Researcher: A helical phenylalanine sits among the charged residues of this site on a KTSC domain-containing protein from Alphaproteobacteria. The binder is a nanobody, numbered sequentially rather than by an antibody scheme.

Target: MPSSVIRFVRYAPATRELKVTFVSGRLYVYEDVPPEVAAAFKAARSKGTFFNQEIRDRYVYRDITHEYAG

Starting nanobody: QVQLQESGGGLVQAGGSLRLSCAASGQLDSNYRMGWFRQAPGKEREFVALIALSSGITYYADSVQGRFTISRDNAETTVYLQMNSLKPEDTAVYYCAAFTVPRKSSSKPETYWGQGTQVTVSS

The predicted pose of the binder on its target:
Amino acid sequence: MPSSVIRFVRYAPATRELKVTFVSGRLYVYEDVPPEVAAAFKAARSKGTFFNQEIRDRYVYRDITHEYAG
Amino acid sequence: QVQLQESGGGLVQAGGSLRLSCAASGQLDSNYRMGWFRQAPGKEREFVALIALSSGITYYADSVQGRFTISRDNAETTVYLQMNSLKPEDTAVYYCAAFTVPRKSSSKPETYWGQGTQVTVSS
């Protein structure tokens, strides 16, 4: 996981979408994330470790970096 | 189906310690995470600590890091929260949670909650 330093985490409870912004500029939306998982992620001291173990490769996701740029 | 039973809550003076236990029963495999959330009056339920049952990897909220320790008994599905250097701000109902980490597309995540145990830290 090179360059996976997390800049910002946002969660939309109504749609269960977890938005993750990376320092690299990449922006991903993870789908169907339970609110308790999102709460743990946002509050965890070690967000990078949490992401790699509990989020990465476990939820369907979309890369929406292009949507922010245009 | 998973059932969770918390114990160990109570009243303690600031600076003191408490140990919470959460015993799980039912079908609980290594795909589960177990942990603790808490809710103080008038506040949202917030994350405290989590342990992945297969790997033993632990996660802590920044507010409890270094003071609280989550652990488990591998022989039984019981998770513990050792709470040291307690502060009045730690006063809350503590809820045990167990939830699955989803595999690919088809499985719906499952989350189970205990009934909660009151922790009150007096100054």

How do they meet?

Modeller: Every structure and outcome here is a computer prediction, unconfirmed by experiment. The nanobody's Y59, in CDR2, lies against target T49, F50 and E54 and hydrogen bonds to E54. CDR3 covers target P34, E36, V37, R58 and the target's own Y59, while the framework meets target E36, A40, A43 and R45.

Researcher: The first step is Y59D in the nanobody. What happens?

Modeller: Computed binding goes down sharply, and no reliable complex is predicted. Aspartate removes the ring that lies on target T49 and F50, and probably puts a negative charge beside target E54. The starting sequence remains the working design.

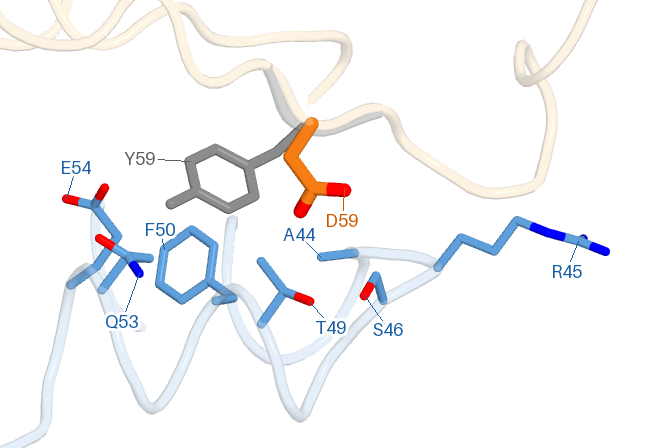
Y59D laid onto the earlier pose near target T49, F50 and E54, with the old side chain gray, the new one orange and target residues blue. Throughout, dashed lines are the polar contacts of just the one model drawn; a bond that most other predictions lack is treated as absent in the text.

Researcher: And Y59N/V101Y, which also changes CDR3?

Modeller: That pair lowers computed binding and is dropped. Asparagine is neutral but still lacks the ring, and tyrosine adds bulk where V101 meets target R58. The pose is uncertain, and either substitution could be responsible.

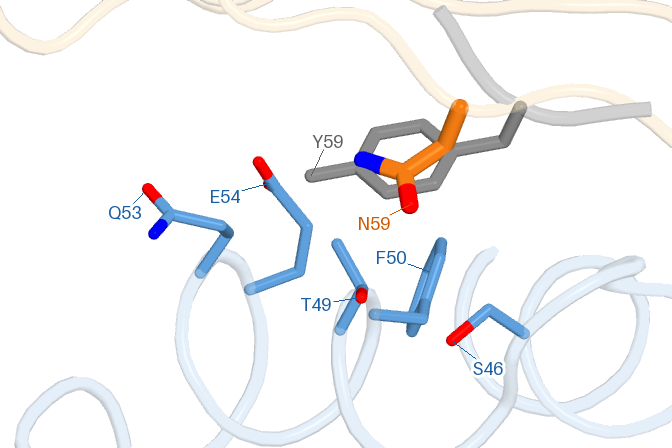
Y59N with target T49, F50, Q53 and E54.

Researcher: What about R103Y alone, in CDR3?

Modeller: Computed binding stays about level, so R103 remains. The arginine only grazes target R58, and the tyrosine only grazes target D57 and R58, so there seems little to gain or lose.

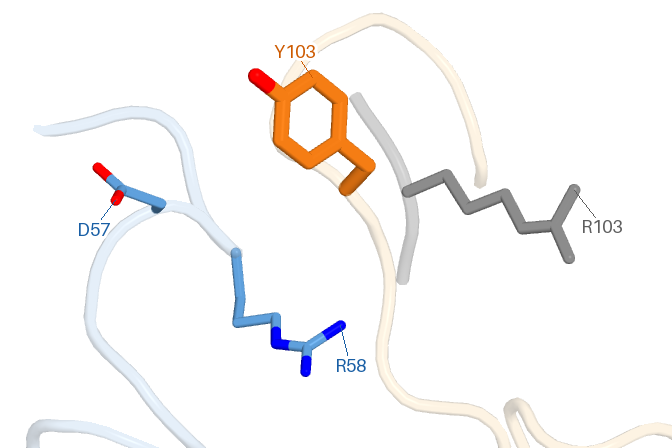
R103Y beside target D57 and R58.

Researcher: How does R33S/Y59G/F99M fare, with a substitution in each CDR?

Modeller: There is a large fall in computed binding, with no dependable pose, and none is kept. The step removes R33's salt bridge to target E54, the tyrosine's whole side chain, and F99's ring against target E36 and V37. Their separate costs are unknown.

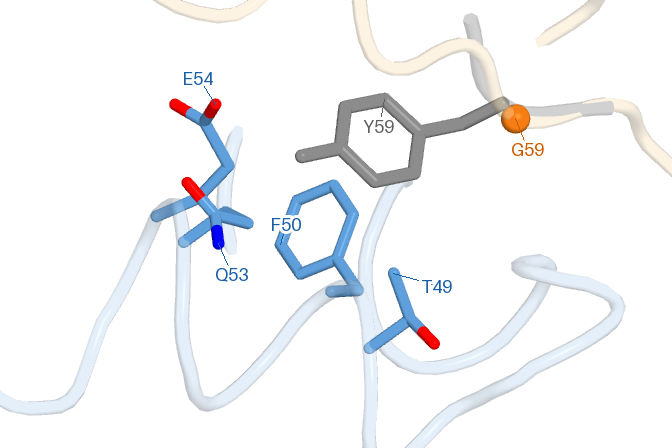
Y59G with target T49, F50, Q53 and E54.

Researcher: What comes of Y32F/S55N/V101I?

Modeller: Computed binding hardly moves, and the working design stands. Position 32 in CDR1 makes no lasting contact either way, and N55 in CDR2 just reaches target Q53. I101 keeps valine's contact with target R58 and adds target E54, without evident benefit in this combination.

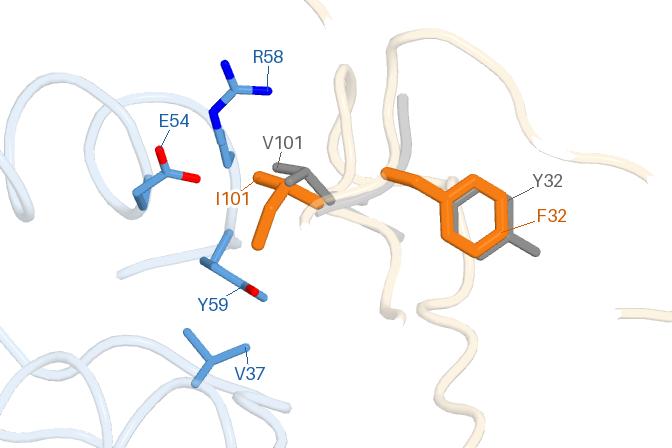
V101I and Y32F with target V37, E54, R58 and Y59.

Researcher: And I57P/Y59A, both in CDR2?

Modeller: Computed binding drops steeply, so both are discarded. I57 had rested on target Q53, next to the tyrosine's patch. Proline may distort the backbone, and alanine is probably too small to cover target F50, but no trustworthy pose is available to show it.

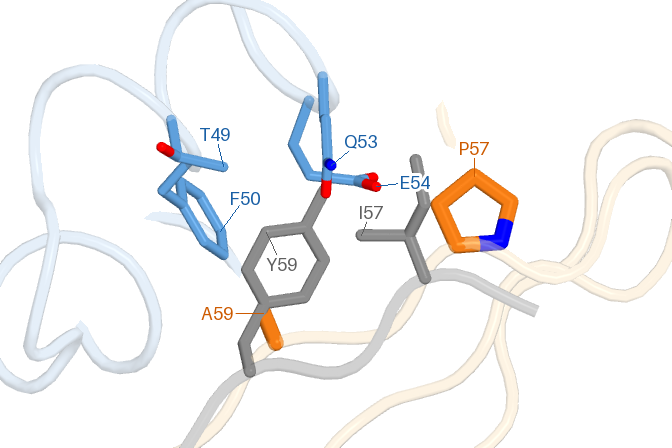
Y59A and I57P with target T49, F50, Q53 and E54.

Researcher: What does I57Y/Y59L/F99D do?

Modeller: It sends computed binding far down and is set aside. The nanobody's placement is unresolved. Plausibly, leucine cannot replace the tyrosine's ring and hydrogen bond, and D99 is repelled by target E36, though Y57 may contribute too.

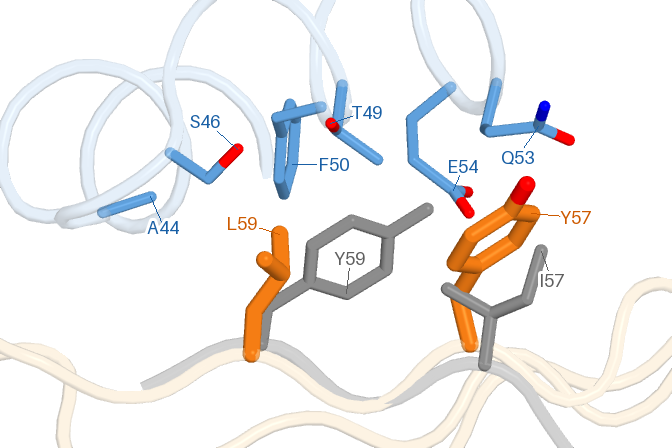
Y59L and I57Y laid onto the earlier pose near target T49, F50, Q53 and E54.

Researcher: What about R33N/F99L?

Modeller: Computed binding goes up, and this becomes the working design. In CDR1, R33 paired with target E54 but sat near the like charge of target R58. N33 hydrogen bonds to E54 without that charge. L99 keeps phenylalanine's contacts with target E36 and V37, and nanobody L50 now meets target F50. Less repulsion or a better fit at 99 could explain the gain.

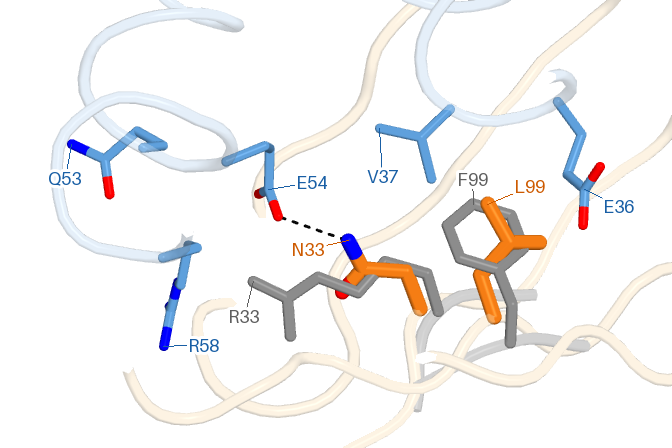
F99L and R33N with target E36, V37, E54 and R58.

Researcher: From there, how does L50V/L99I/P109K do?

Modeller: Computed binding falls a long way, leaving no credible pose, and the step is rejected. L50 in CDR2 lay on target F50, while in CDR3 L99 lay on target E36 and V37, and P109 on target P34. Branching nearer the backbone, or a long charged chain replacing proline, may spoil that fit.

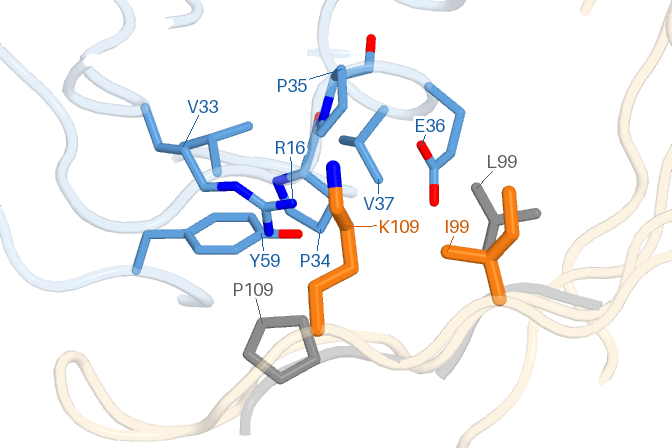
L99I and P109K laid onto the earlier pose near target P34, E36 and V37.

Researcher: And L28I/S55N/I57Q?

Modeller: This raises computed binding, and all three enter the working design. Position 28 in CDR1 has no stable contact before or after, and N55 brushes target Q53. Q57 trades isoleucine's packing on target Q53 for a light touch on target T49, while nanobody L50 eases off target F50. These contacts don't explain the gain.

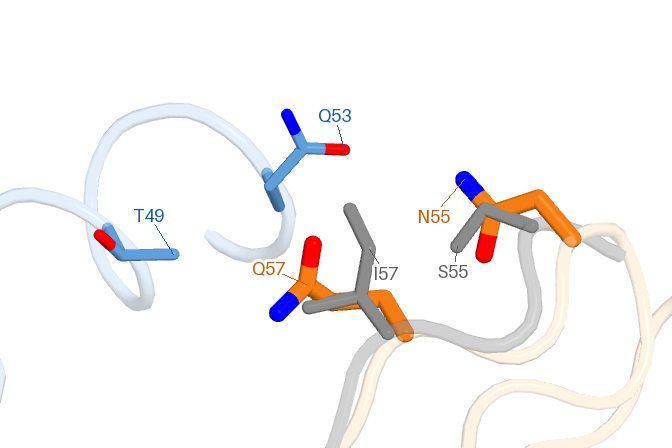
I57Q and S55N with target T49 and Q53.

Researcher: What happens with A52L/L99I/P102G?

Modeller: Computed binding goes down, so the working design is unchanged. In CDR2, L52 presses on target E54, which alanine hardly reached. I99 still meets target E36, and G102 loosens proline's contact with target R58 and Y59. Nanobody R103 and E110 gain salt bridges to target D32 and R16 respectively, but P109 leaves target P34, and nanobody Y59 loses its packing and hydrogen bond with E54. Perhaps L52 crowds the tyrosine away.

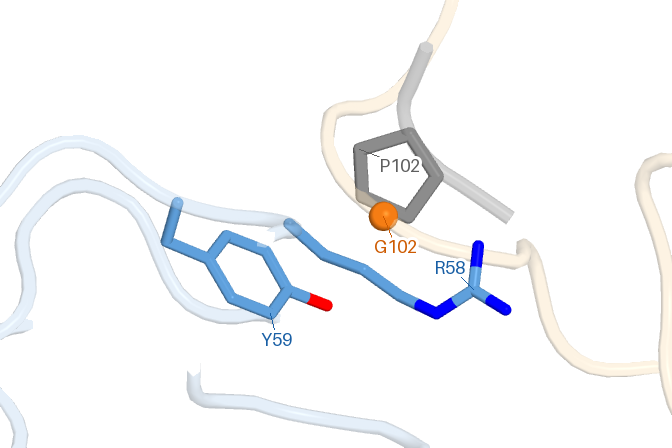
P102G beside target R58 and Y59.

Researcher: What about Y59F alone in the nanobody?

Modeller: Computed binding declines, and tyrosine stays. Phenylalanine covers the same target residues, T49, F50, Q53 and E54, and nanobody L50 returns to F50, but the hydrogen bond to E54 is gone. Only a hydroxyl has been removed, which suggests this patch rewards a polar bond as well as a ring.

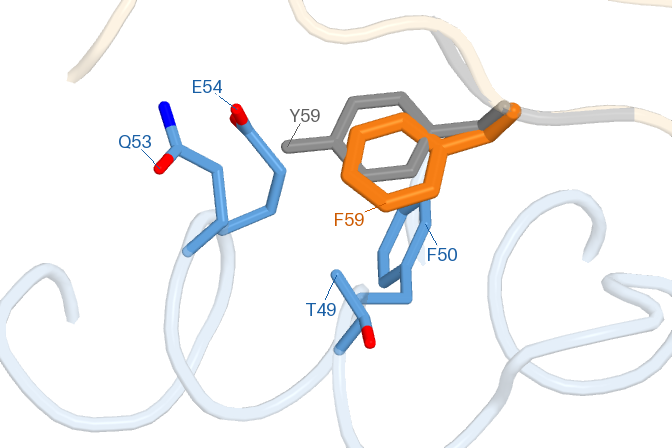
Y59F with target T49, F50, Q53 and E54.

Researcher: How does L50E/L99M/P109N turn out?

Modeller: It takes computed binding down heavily and is not kept. No convincing complex emerges. Glutamate may bring an unpaired charge near target F50, which L50 was skimming, while the other substitutions may disturb packing on target E36 and P34.

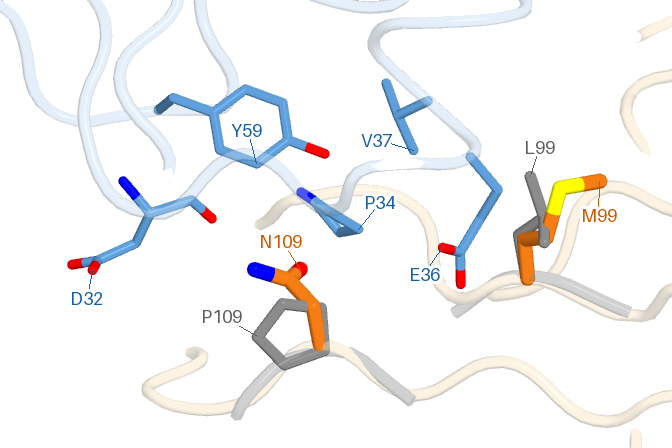
L99M and P109N laid onto the earlier pose near target P34, E36 and V37.

Researcher: And P102G by itself?

Modeller: Computed binding rises, and G102 joins the working design. Glycine only brushes target R58 and Y59, where proline sat closely, but other CDR3 contacts shift. R103 settles on target Y59, and E110 forms a salt bridge with target R16 and replaces P109 against target P34. Added flexibility probably permits this. The earlier loss with A52L/L99I/P102G therefore seems to involve one or both of the other substitutions.

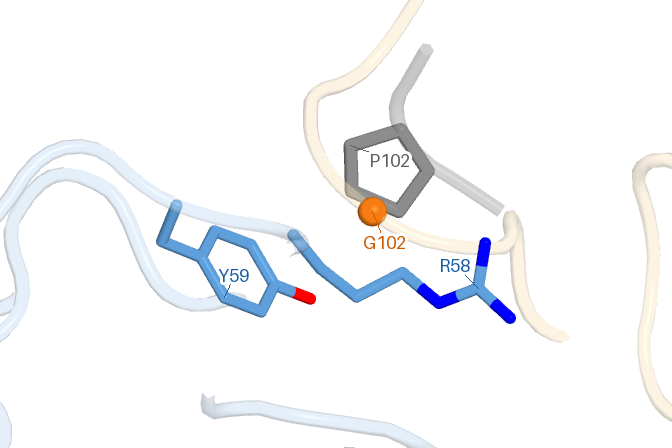
P102G with target R58 and Y59.

Researcher: What does Y59W/R103M do?

Modeller: Computed binding is essentially unchanged, and neither is adopted. Tryptophan covers the tyrosine's patch plus target Q53, and hydrogen bonds to target T49 instead of E54. M103 lies on target Y59 as arginine did. CDR2 gains contacts with target F50 and Q53, while nanobody D62 loses a backbone hydrogen bond to target A43. Another hydrogen-bonding ring seems acceptable at 59, at least in this pairing.

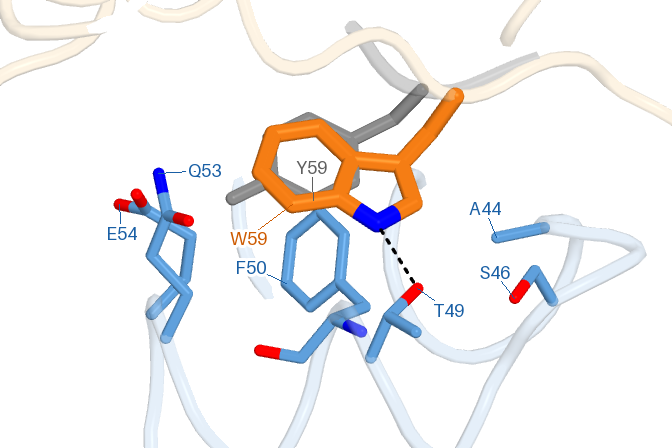
Y59W with target T49, F50, Q53 and E54.

Researcher: What about N33E/R103F/E110W?

Modeller: Computed binding plunges, with no well-defined pose, so the step is discarded. E33 would put an acid beside target E54, where asparagine made a hydrogen bond, and W110 cannot keep the salt bridge to target R16. Either could hurt, as could changing the side chain that rests on target Y59.

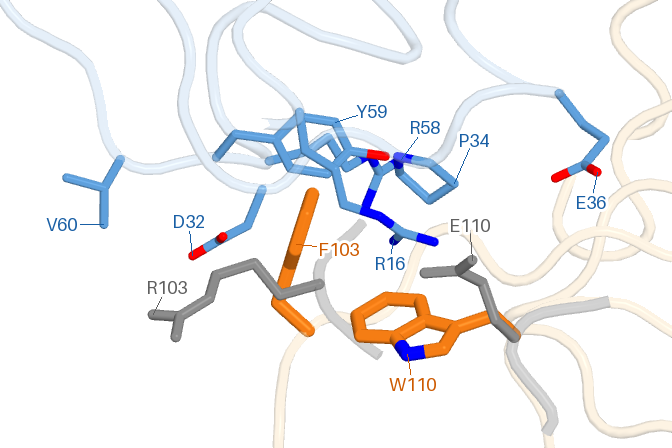
R103F and E110W laid onto the earlier pose near target R16, P34 and Y59.

Researcher: And L99Y/T111S, both in CDR3?

Modeller: Computed binding goes down by a wide margin, and neither is carried forward. Y99 still meets target E36 and V37, and S111 keeps threonine's hydrogen bond to E36. Nanobody L50 regains target F50, but E110 loses its contacts with target R16 and P34, while also leaving the like charge of E36. The larger ring may shift the loop, though serine's part cannot be separated.

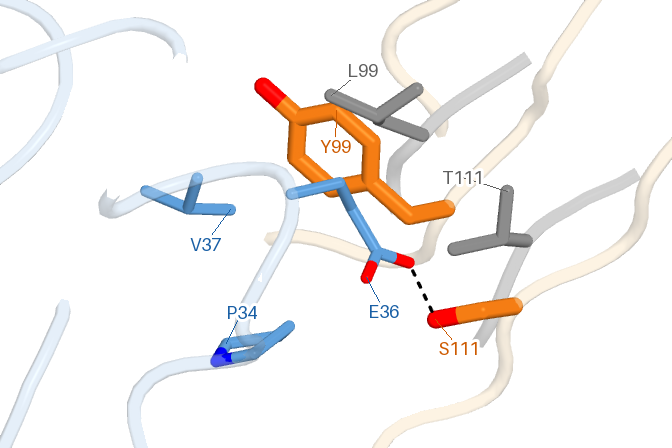
L99Y and T111S with target P34, E36 and V37.

Researcher: Which design is best overall?

Modeller: The one carrying L28I/R33N/S55N/I57Q/F99L/P102G. Its computed binding is far above the start's, and its interface is predicted with confidence.

Final nanobody: QVQLQESGGGLVQAGGSLRLSCAASGQIDSNYNMGWFRQAPGKEREFVALIALSNGQTYYADSVQGRFTISRDNAETTVYLQMNSLKPEDTAVYYCAALTVGRKSSSKPETYWGQGTQVTVSS

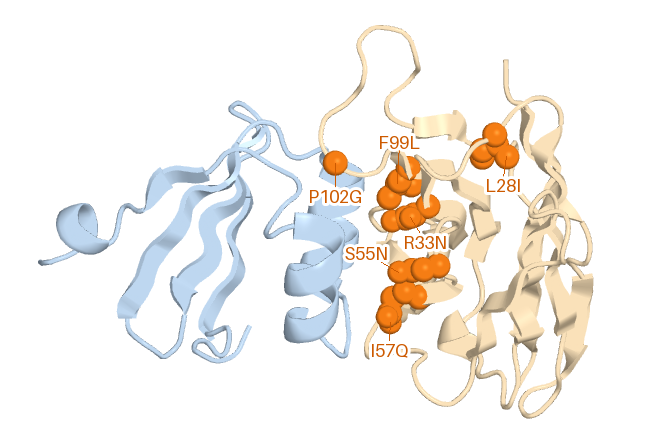
The whole final complex, with the target pale blue, the nanobody pale orange and side chains that differ from the start as orange spheres.

Researcher: What does this target want from a binder?

Modeller: The predictions favor an aromatic ring that can donate a hydrogen bond at nanobody position 59, lying over target T49, F50 and E54. Tyrosine serves, and tryptophan may too. They favor neutral N33 beside target E54 together with L99 on target E36 and V37. In CDR3 they also prefer glycine at 102, with R103 on target Y59 and acidic E110 reaching target R16.

Several contacts persist from the start, though none is tested alone. Nanobody F37, T111 and W113 meet target E36, F47 covers target A40 and A43, and Y60, D62 and Q65 hold target R45.

The predictions argue against removing the ring or its hydrogen-bonding group at 59. Less certainly, since those substitutions come in groups, they disfavor acids at 33, 50 or 99, extra bulk at 52, tyrosine at 99, and replacing P109 or E110.